# Fitting a minibinder to a DUF3088 family protein

A strand edge needs backbone hydrogen bonds, hydrophobic side chains need cover from water, and charged loops need compatible neighbors. One site on a DUF3088 family protein from Alphaproteobacteria poses all these problems to a 77-residue minibinder. The structures and binding outcomes here are computed predictions, and experiments might show something different.

Target sequence: MSGDRLFLLKPGFEDPEQPGRFFVCPHCNAIEGLLASFPGLATQIEVHRLPFARPRTAIVELLGDQHQSLPVLVLRRQPAGA

Starting binder: QIIDDLVPIKIIEMKKEGEFVKIKAVDEDGNEATAYMYLKDDEYVFLFGSDDEPYEESKKPSKKSRILASLFLKLLQ

Predicted starting complex, target first:
Amino acid sequence: MSGDRLFLLKPGFEDPEQPGRFFVCPHCNAIEGLLASFPGLATQIEVHRLPFARPRTAIVELLGDQHQSLPVLVLRRQPAGA
Amino acid sequence: QIIDDLVPIKIIEMKKEGEFVKIKAVDEDGNEATAYMYLKDDEYVFLFGSDDEPYEESKKPSKKSRILASLFLKLLQ
């Protein structure tokens, strides 16, 4: 819609240093639940699901290499209530 | 409005800390969660995560995760 973007760690992601195990990011997983419950959100925002491995190039471009944790939300408008 | 109340939260702090704004939210039980806002090229970038947080195979949602999900919805309105 307006170029708003949401970046999440891919559910069931793998850590290259722990092969064969699958993980979730709890903060990302809570937002995944909202997207599943309210499908209209997913059509109104561009959702990107990233692997665990660094560098997370899209995040580095936004925040630099010191702030790569997820979730990240990018809005092109001033947030309501801020 | 009803979505805002699924996990009721209040924003109790919005404080500039260097290059970003710290946003603290609290639920009805006093549990807190923190996000950061960064303004870049006329875009508002919200950081909800922590690089030092371990990830595990867990099915139980945390109170912080619920607060941050509610904050996410509030910001989209």

The binder pairs its fourth strand with a target strand, runs a long loop across aromatic and charged residues, and rests its helix against a target helix. Each design mutates the incumbent, the best binder so far.

## The paired strand

The first design is K40->Q + F46->R + L47->F + F48->M. Binder K40 touches target L62, and binder L47 touches target S69. The phenylalanines make backbone hydrogen bonds with target L73 and P71, covering those residues along with L75 and P79.

Against the incumbent, the predicted advantage goes to the incumbent by a wide margin. The variant has no reliably modelled pose. Putting arginine on a hydrophobic patch is a plausible cost, though no mutation can be blamed individually.

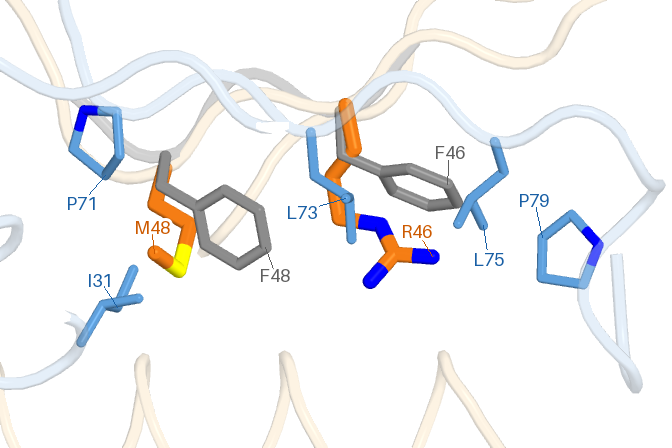
F46->R and F48->M near target P71, L73, L75 and P79, with old side chains gray, new ones orange and target residues blue. Throughout, dashed lines are the polar contacts of just the one model drawn; the text goes by what most predictions agree on, which may be fewer bonds.

Next comes E43->A + V45->L + F48->Q + D51->N. Binder E43 and D51 form salt bridges with target R5 and R54, respectively. The valine meets target L63 and V74, and the phenylalanine covers target P71 and L73.

This combination is expected to weaken binding greatly, and where the binder would sit is uncertain. Removing acidic partners while making a hydrophobic position polar may be too much at once.

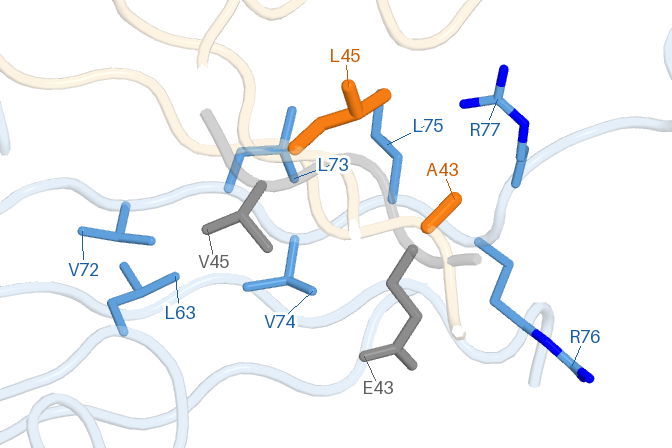
E43->A and V45->L near target L63, V74 and R76.

## The long loop

Y55->T replaces a binder ring that lies among target L9, F13, F23, C25 and F52.

Carrying it, the binder is predicted to hold the target more strongly, and this design becomes the incumbent. T55 makes a backbone hydrogen bond with target V24, while binder E56 gains a salt bridge to target R21 and contact with F23. Some hydrogen bonding to target H27 is lost. The smaller residue probably lets the loop settle where its backbone can pair with the target.

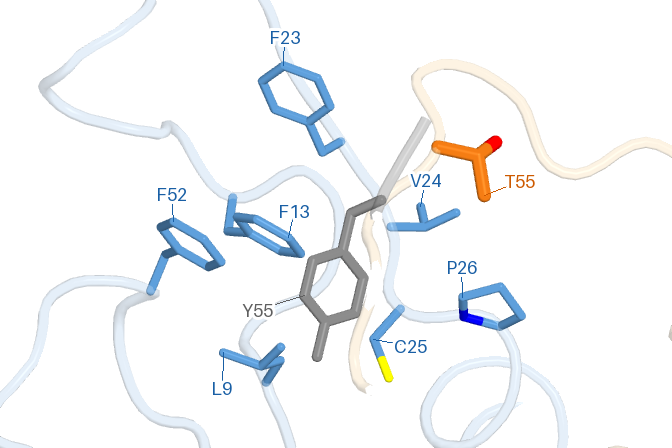
Y55->T among target F13, F23, V24 and F52.

Next door, P54->K changes a binder proline that touches target F13 and F23.

The computed advantage goes to the variant, so K54 is carried forward with T55. The lysine keeps the proline's partners, reaches target F52, forms a salt bridge with target D15 and hydrogen-bonds to target Q18. Binder G49 and S50 also gain hydrogen bonds. Lysine seems suited to this mixed surface, with a hydrocarbon stem for the rings and a charged tip for their polar neighbors.

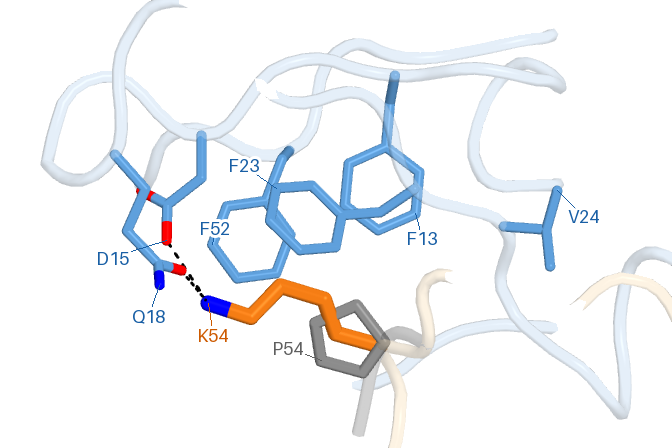
P54->K beside target F13, D15, Q18, F23 and F52.

## Aromatics along the strand

Y44->I alters a binder residue that pairs with the backbone of target L75 and lies along target R77, Q78 and P79.

The mutation is expected to leave binding about as is, and it is not kept. I44 retains the backbone bond and R77 contact but loses Q78 and P79, while binder D42 takes over from E43 in a salt bridge to target R76. The pairing may matter more here than the ring.

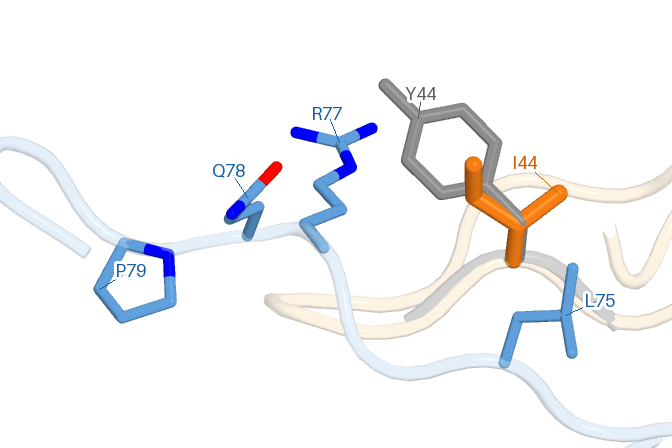
Y44->I alongside target L75, R77, Q78 and P79.

F48->L trims the binder side chain covering target P71 and L73, just past the strand's end.

With leucine, the modelled interaction roughly matches the incumbent's, so F48 stays. L48 loses target L73 but still touches P71 and bonds to its backbone, suggesting that a smaller hydrophobic residue is enough.

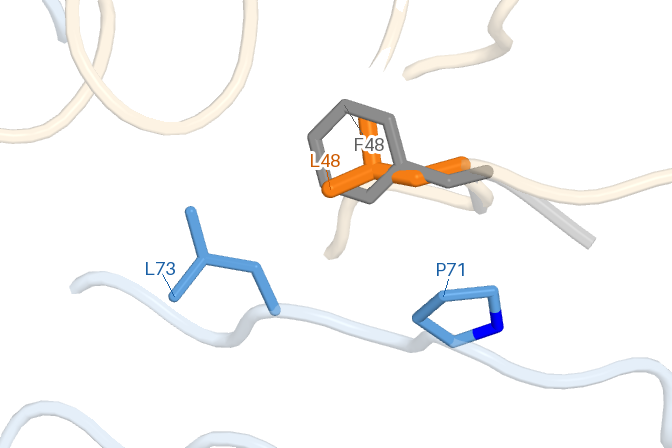
F48->L next to target P71 and L73.

## The helix and the charged contacts

Y38->R + S65->N + L68->Y + L75->E mostly concerns the binder's helix. There, S65 and L68 contact target H27, and binder L75 touches target L73. On the binder's third strand, Y38 meets target L63.

The prediction strongly favors the incumbent. R38, N65 and Y68 keep those partners, but E75 trades its hydrophobic contact for a backbone hydrogen bond to target R77, and binder A69 leaves target A30. A carboxylate near leucines may be costly, although its effect is not isolated.

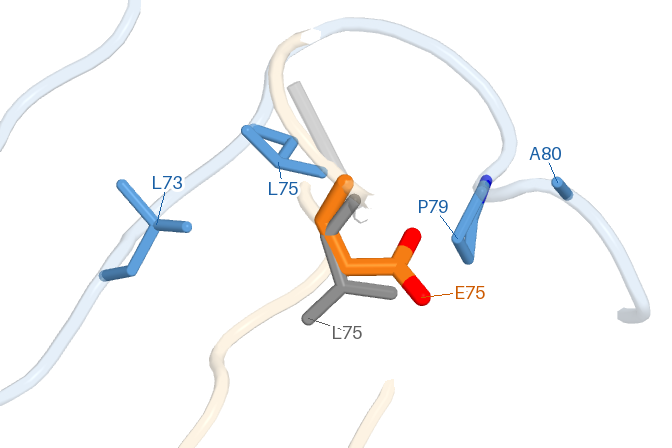
Binder L75->E near target L73, L75, P79 and A80.

In E43->K + K54->P + E56->R + S58->N, the binder's S58 has no steady partner. The others form salt bridges: E43 with target R5 and R76, K54 with target D15, and E56 with target R21.

These mutations are expected to weaken binding sharply. K43 now puts positive charge near target R5, R56 does so near target R21, and proline gives up target D15, Q18 and F52. Repulsion probably compounds the cost of undoing the earlier lysine mutation.

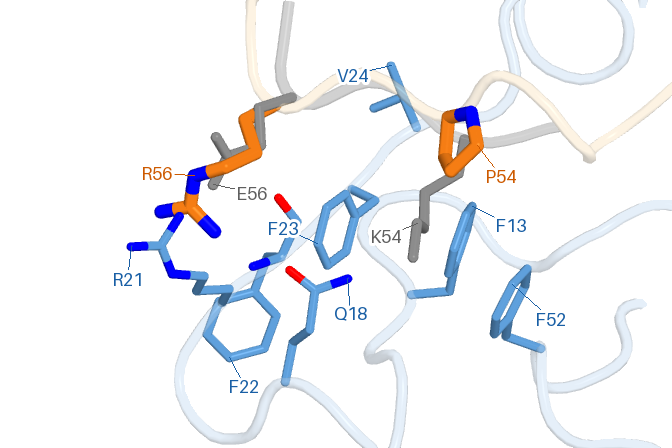
K54->P and E56->R near target F13, Q18, R21 and F23.

L68->I shifts the branch point of a binder helix side chain that rests on target H27.

The resulting interaction is predicted to be about as strong as the incumbent's, and leucine stays. I68 still touches H27, so either shape appears to serve.

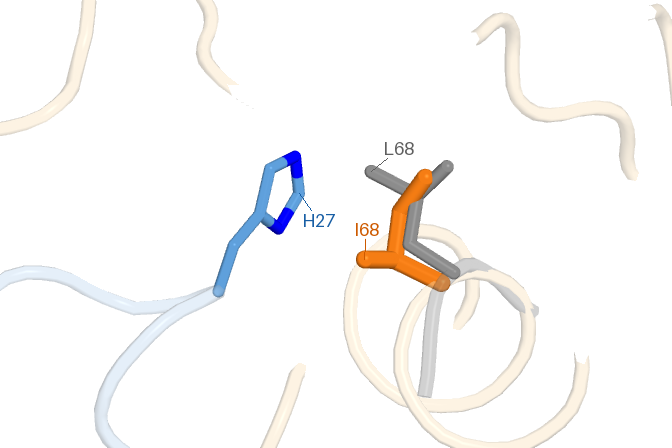
L68->I beside target H27.

## The N-terminus, strand and loop

D5->Y changes a residue near the binder's N-terminus that has no consistent target contact.

The computed comparison is a tie, and the incumbent stands. Y5 reaches target A30, G33 and L34, but elsewhere the binder loses contact with target H67 and the backbone bond from its G49 to target P71. Gains and losses may cancel.

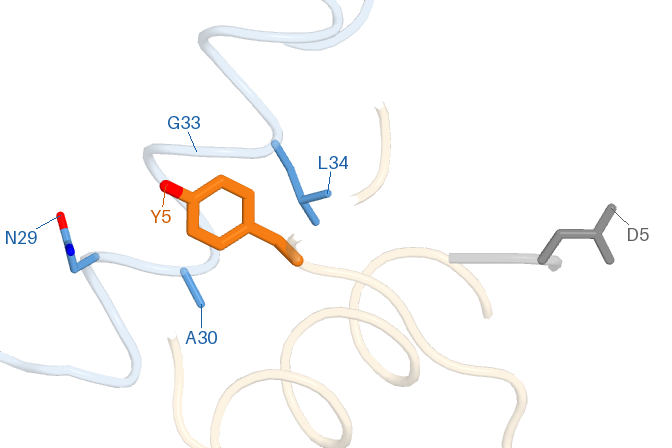
D5->Y near target A30, G33 and L34, with the old binder laid onto the new pose.

V45->M + G49->H + K54->F + L75->M spans the binder's strand, loop and helix. V45 touches target L63 and V74, and G49 bonds to the backbone of target P71. K54 engages the target's aromatic cluster plus D15 and Q18, while binder L75 meets target L73.

The set is expected to weaken binding substantially. H49 loses the backbone bond and only grazes the target, and F54 lacks lysine's polar links. Both methionines find hydrophobic partners, so the loop mutations look the likelier culprits, though this design cannot separate them.

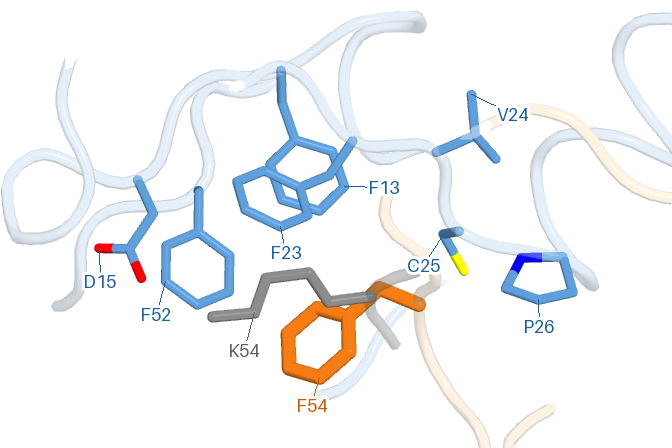
K54->F near target F13, D15, F23 and F52.

E57->H swaps a binder loop residue that just brushes target V24.

Carrying histidine, the binder about equals the incumbent in predicted strength, and the mutation is dropped. H57 finds no lasting partner, consistent with a position that contributes little.

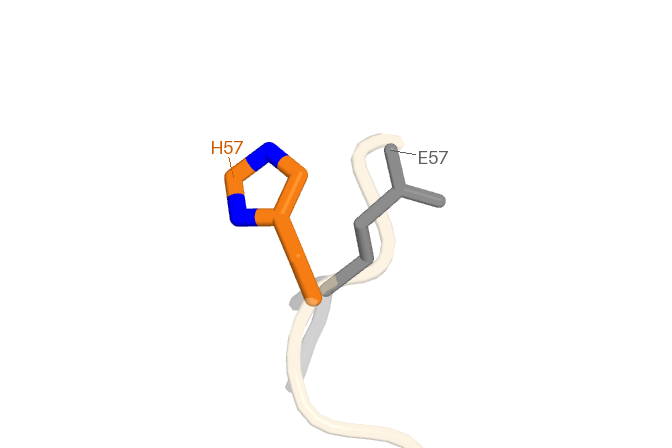
E57->H, with no target residue close enough to draw.

L47->R puts a charge on the binder's fourth strand, where leucine currently touches target L63 and H67.

Neither design has a clear modelled advantage, so L47 remains. Arginine keeps those contacts, adds target V72 and hydrogen-bonds to target H67 and S69. The new bonds may only repay the cost of stripping water from its charge.

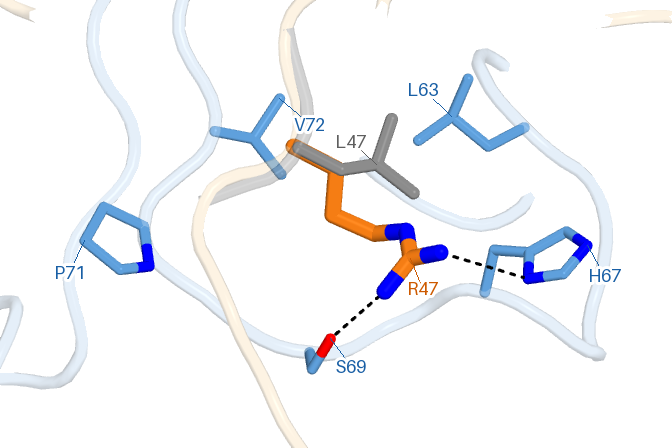
L47->R among target L63, H67, S69 and V72.

I2->Y enlarges a binder residue that leans on target F38.

Binding is expected to stay much the same, and the incumbent is retained. Y2 touches target S37 instead, while binder I3 takes over F38. The terminus seems able to swap contacts at little cost.

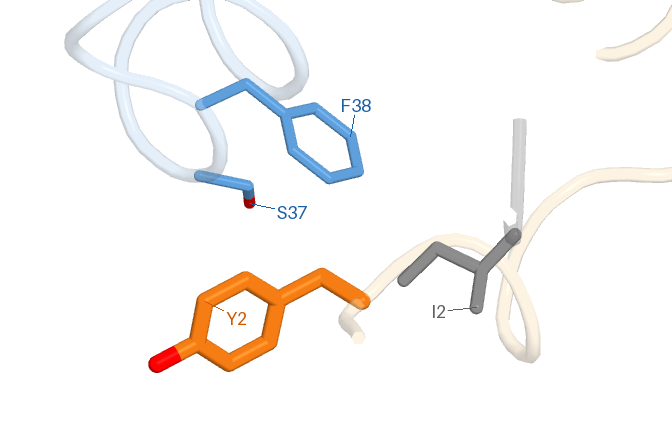
I2->Y near target S37 and F38, with the old binder laid onto the new pose.

K54->F now appears alone, replacing the binder lysine that touches target F13, F23 and F52 and bonds with D15 and Q18.

With phenylalanine, the predicted interaction is weaker than the incumbent's. The ring keeps the aromatic partners and adds target L9 and C25, but it cannot make the salt bridge or side-chain hydrogen bond. Broader hydrophobic contact apparently does not replace those polar links.

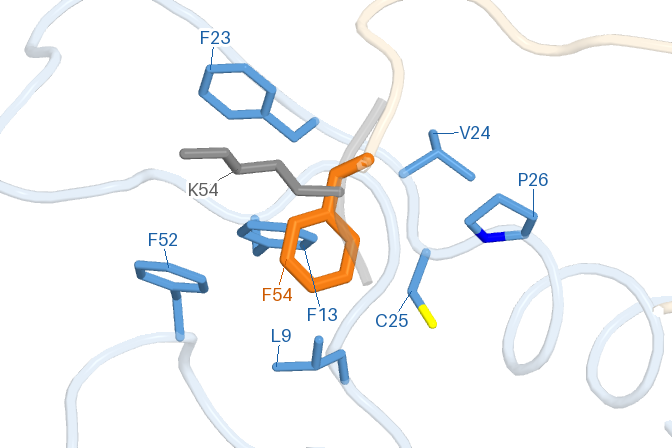
K54->F among target L9, F13, F23, C25 and F52.

I2->L + D5->Y + F46->I + F48->L changes the binder's terminus and strand region together. I2 touches target F38, and D5 has no steady partner. F46 covers target L73, L75 and P79, and F48 covers target P71 and L73.

The predicted advantage goes to the variant, which becomes the incumbent. L2 has no steady contact, and Y5 lies on target A30, G33 and L34. I46 and L48 keep their backbone bonds with narrower side-chain contact, while binder M14 gains target G81 and A82. Smaller side chains might let the binder seat differently. However, D5->Y and F48->L each tie alone, and the other mutations are untested alone, so the credit belongs to the set.

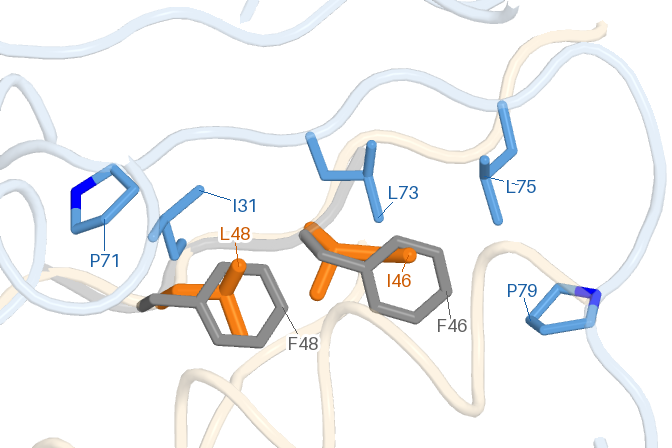
F46->I and F48->L near target I31, P71, L73 and L75.

## The whole interface

That design is the overall best, with far stronger predicted binding than the start. It carries I2->L + D5->Y + F46->I + F48->L + P54->K + Y55->T.

Final binder: QLIDYLVPIKIIEMKKEGEFVKIKAVDEDGNEATAYMYLKDDEYVILLGSDDEKTEESKKPSKKSRILASLFLKLLQ

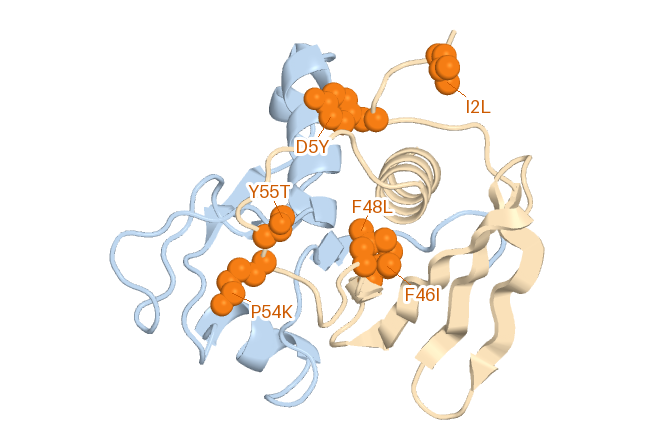
The final complex, with the target pale blue, the binder pale orange and side chains that differ from the start as orange spheres.

## What this target wants

The predictions favor backbone pairing from binder positions 44, 46, 48 and 49 to target L75, L73 and P71. Hydrophobic side chains suit 44, 45, 46 and 48, and none of the original rings there appears individually essential. The favored designs keep glycine at 49.

In the binder's loop, the clearest preferences are lysine over proline or phenylalanine at 54, where it can meet both aromatic and polar partners, and threonine over tyrosine at 55, where the backbone pairs with target V24. Acidic residues at binder positions 43, 53 and 56 complement the target's arginines.

On the binder's helix, S65 hydrogen-bonds to target H27, with leucine or isoleucine at 68 alongside. Binder A69 and F72 cover the hydrophobic surface around target A30, I31 and L34, although neither is varied here. Binder positions 2, 47 and 57 tolerate the single mutations tried.

The predictions disfavor designs that put positive charge beside target R5 and R21, or charged and polar residues on the hydrophobic patch around target L73, though that evidence comes from combined mutations. They also give little reason to add contact for its own sake, especially at the expense of a well-placed salt bridge or backbone hydrogen bond.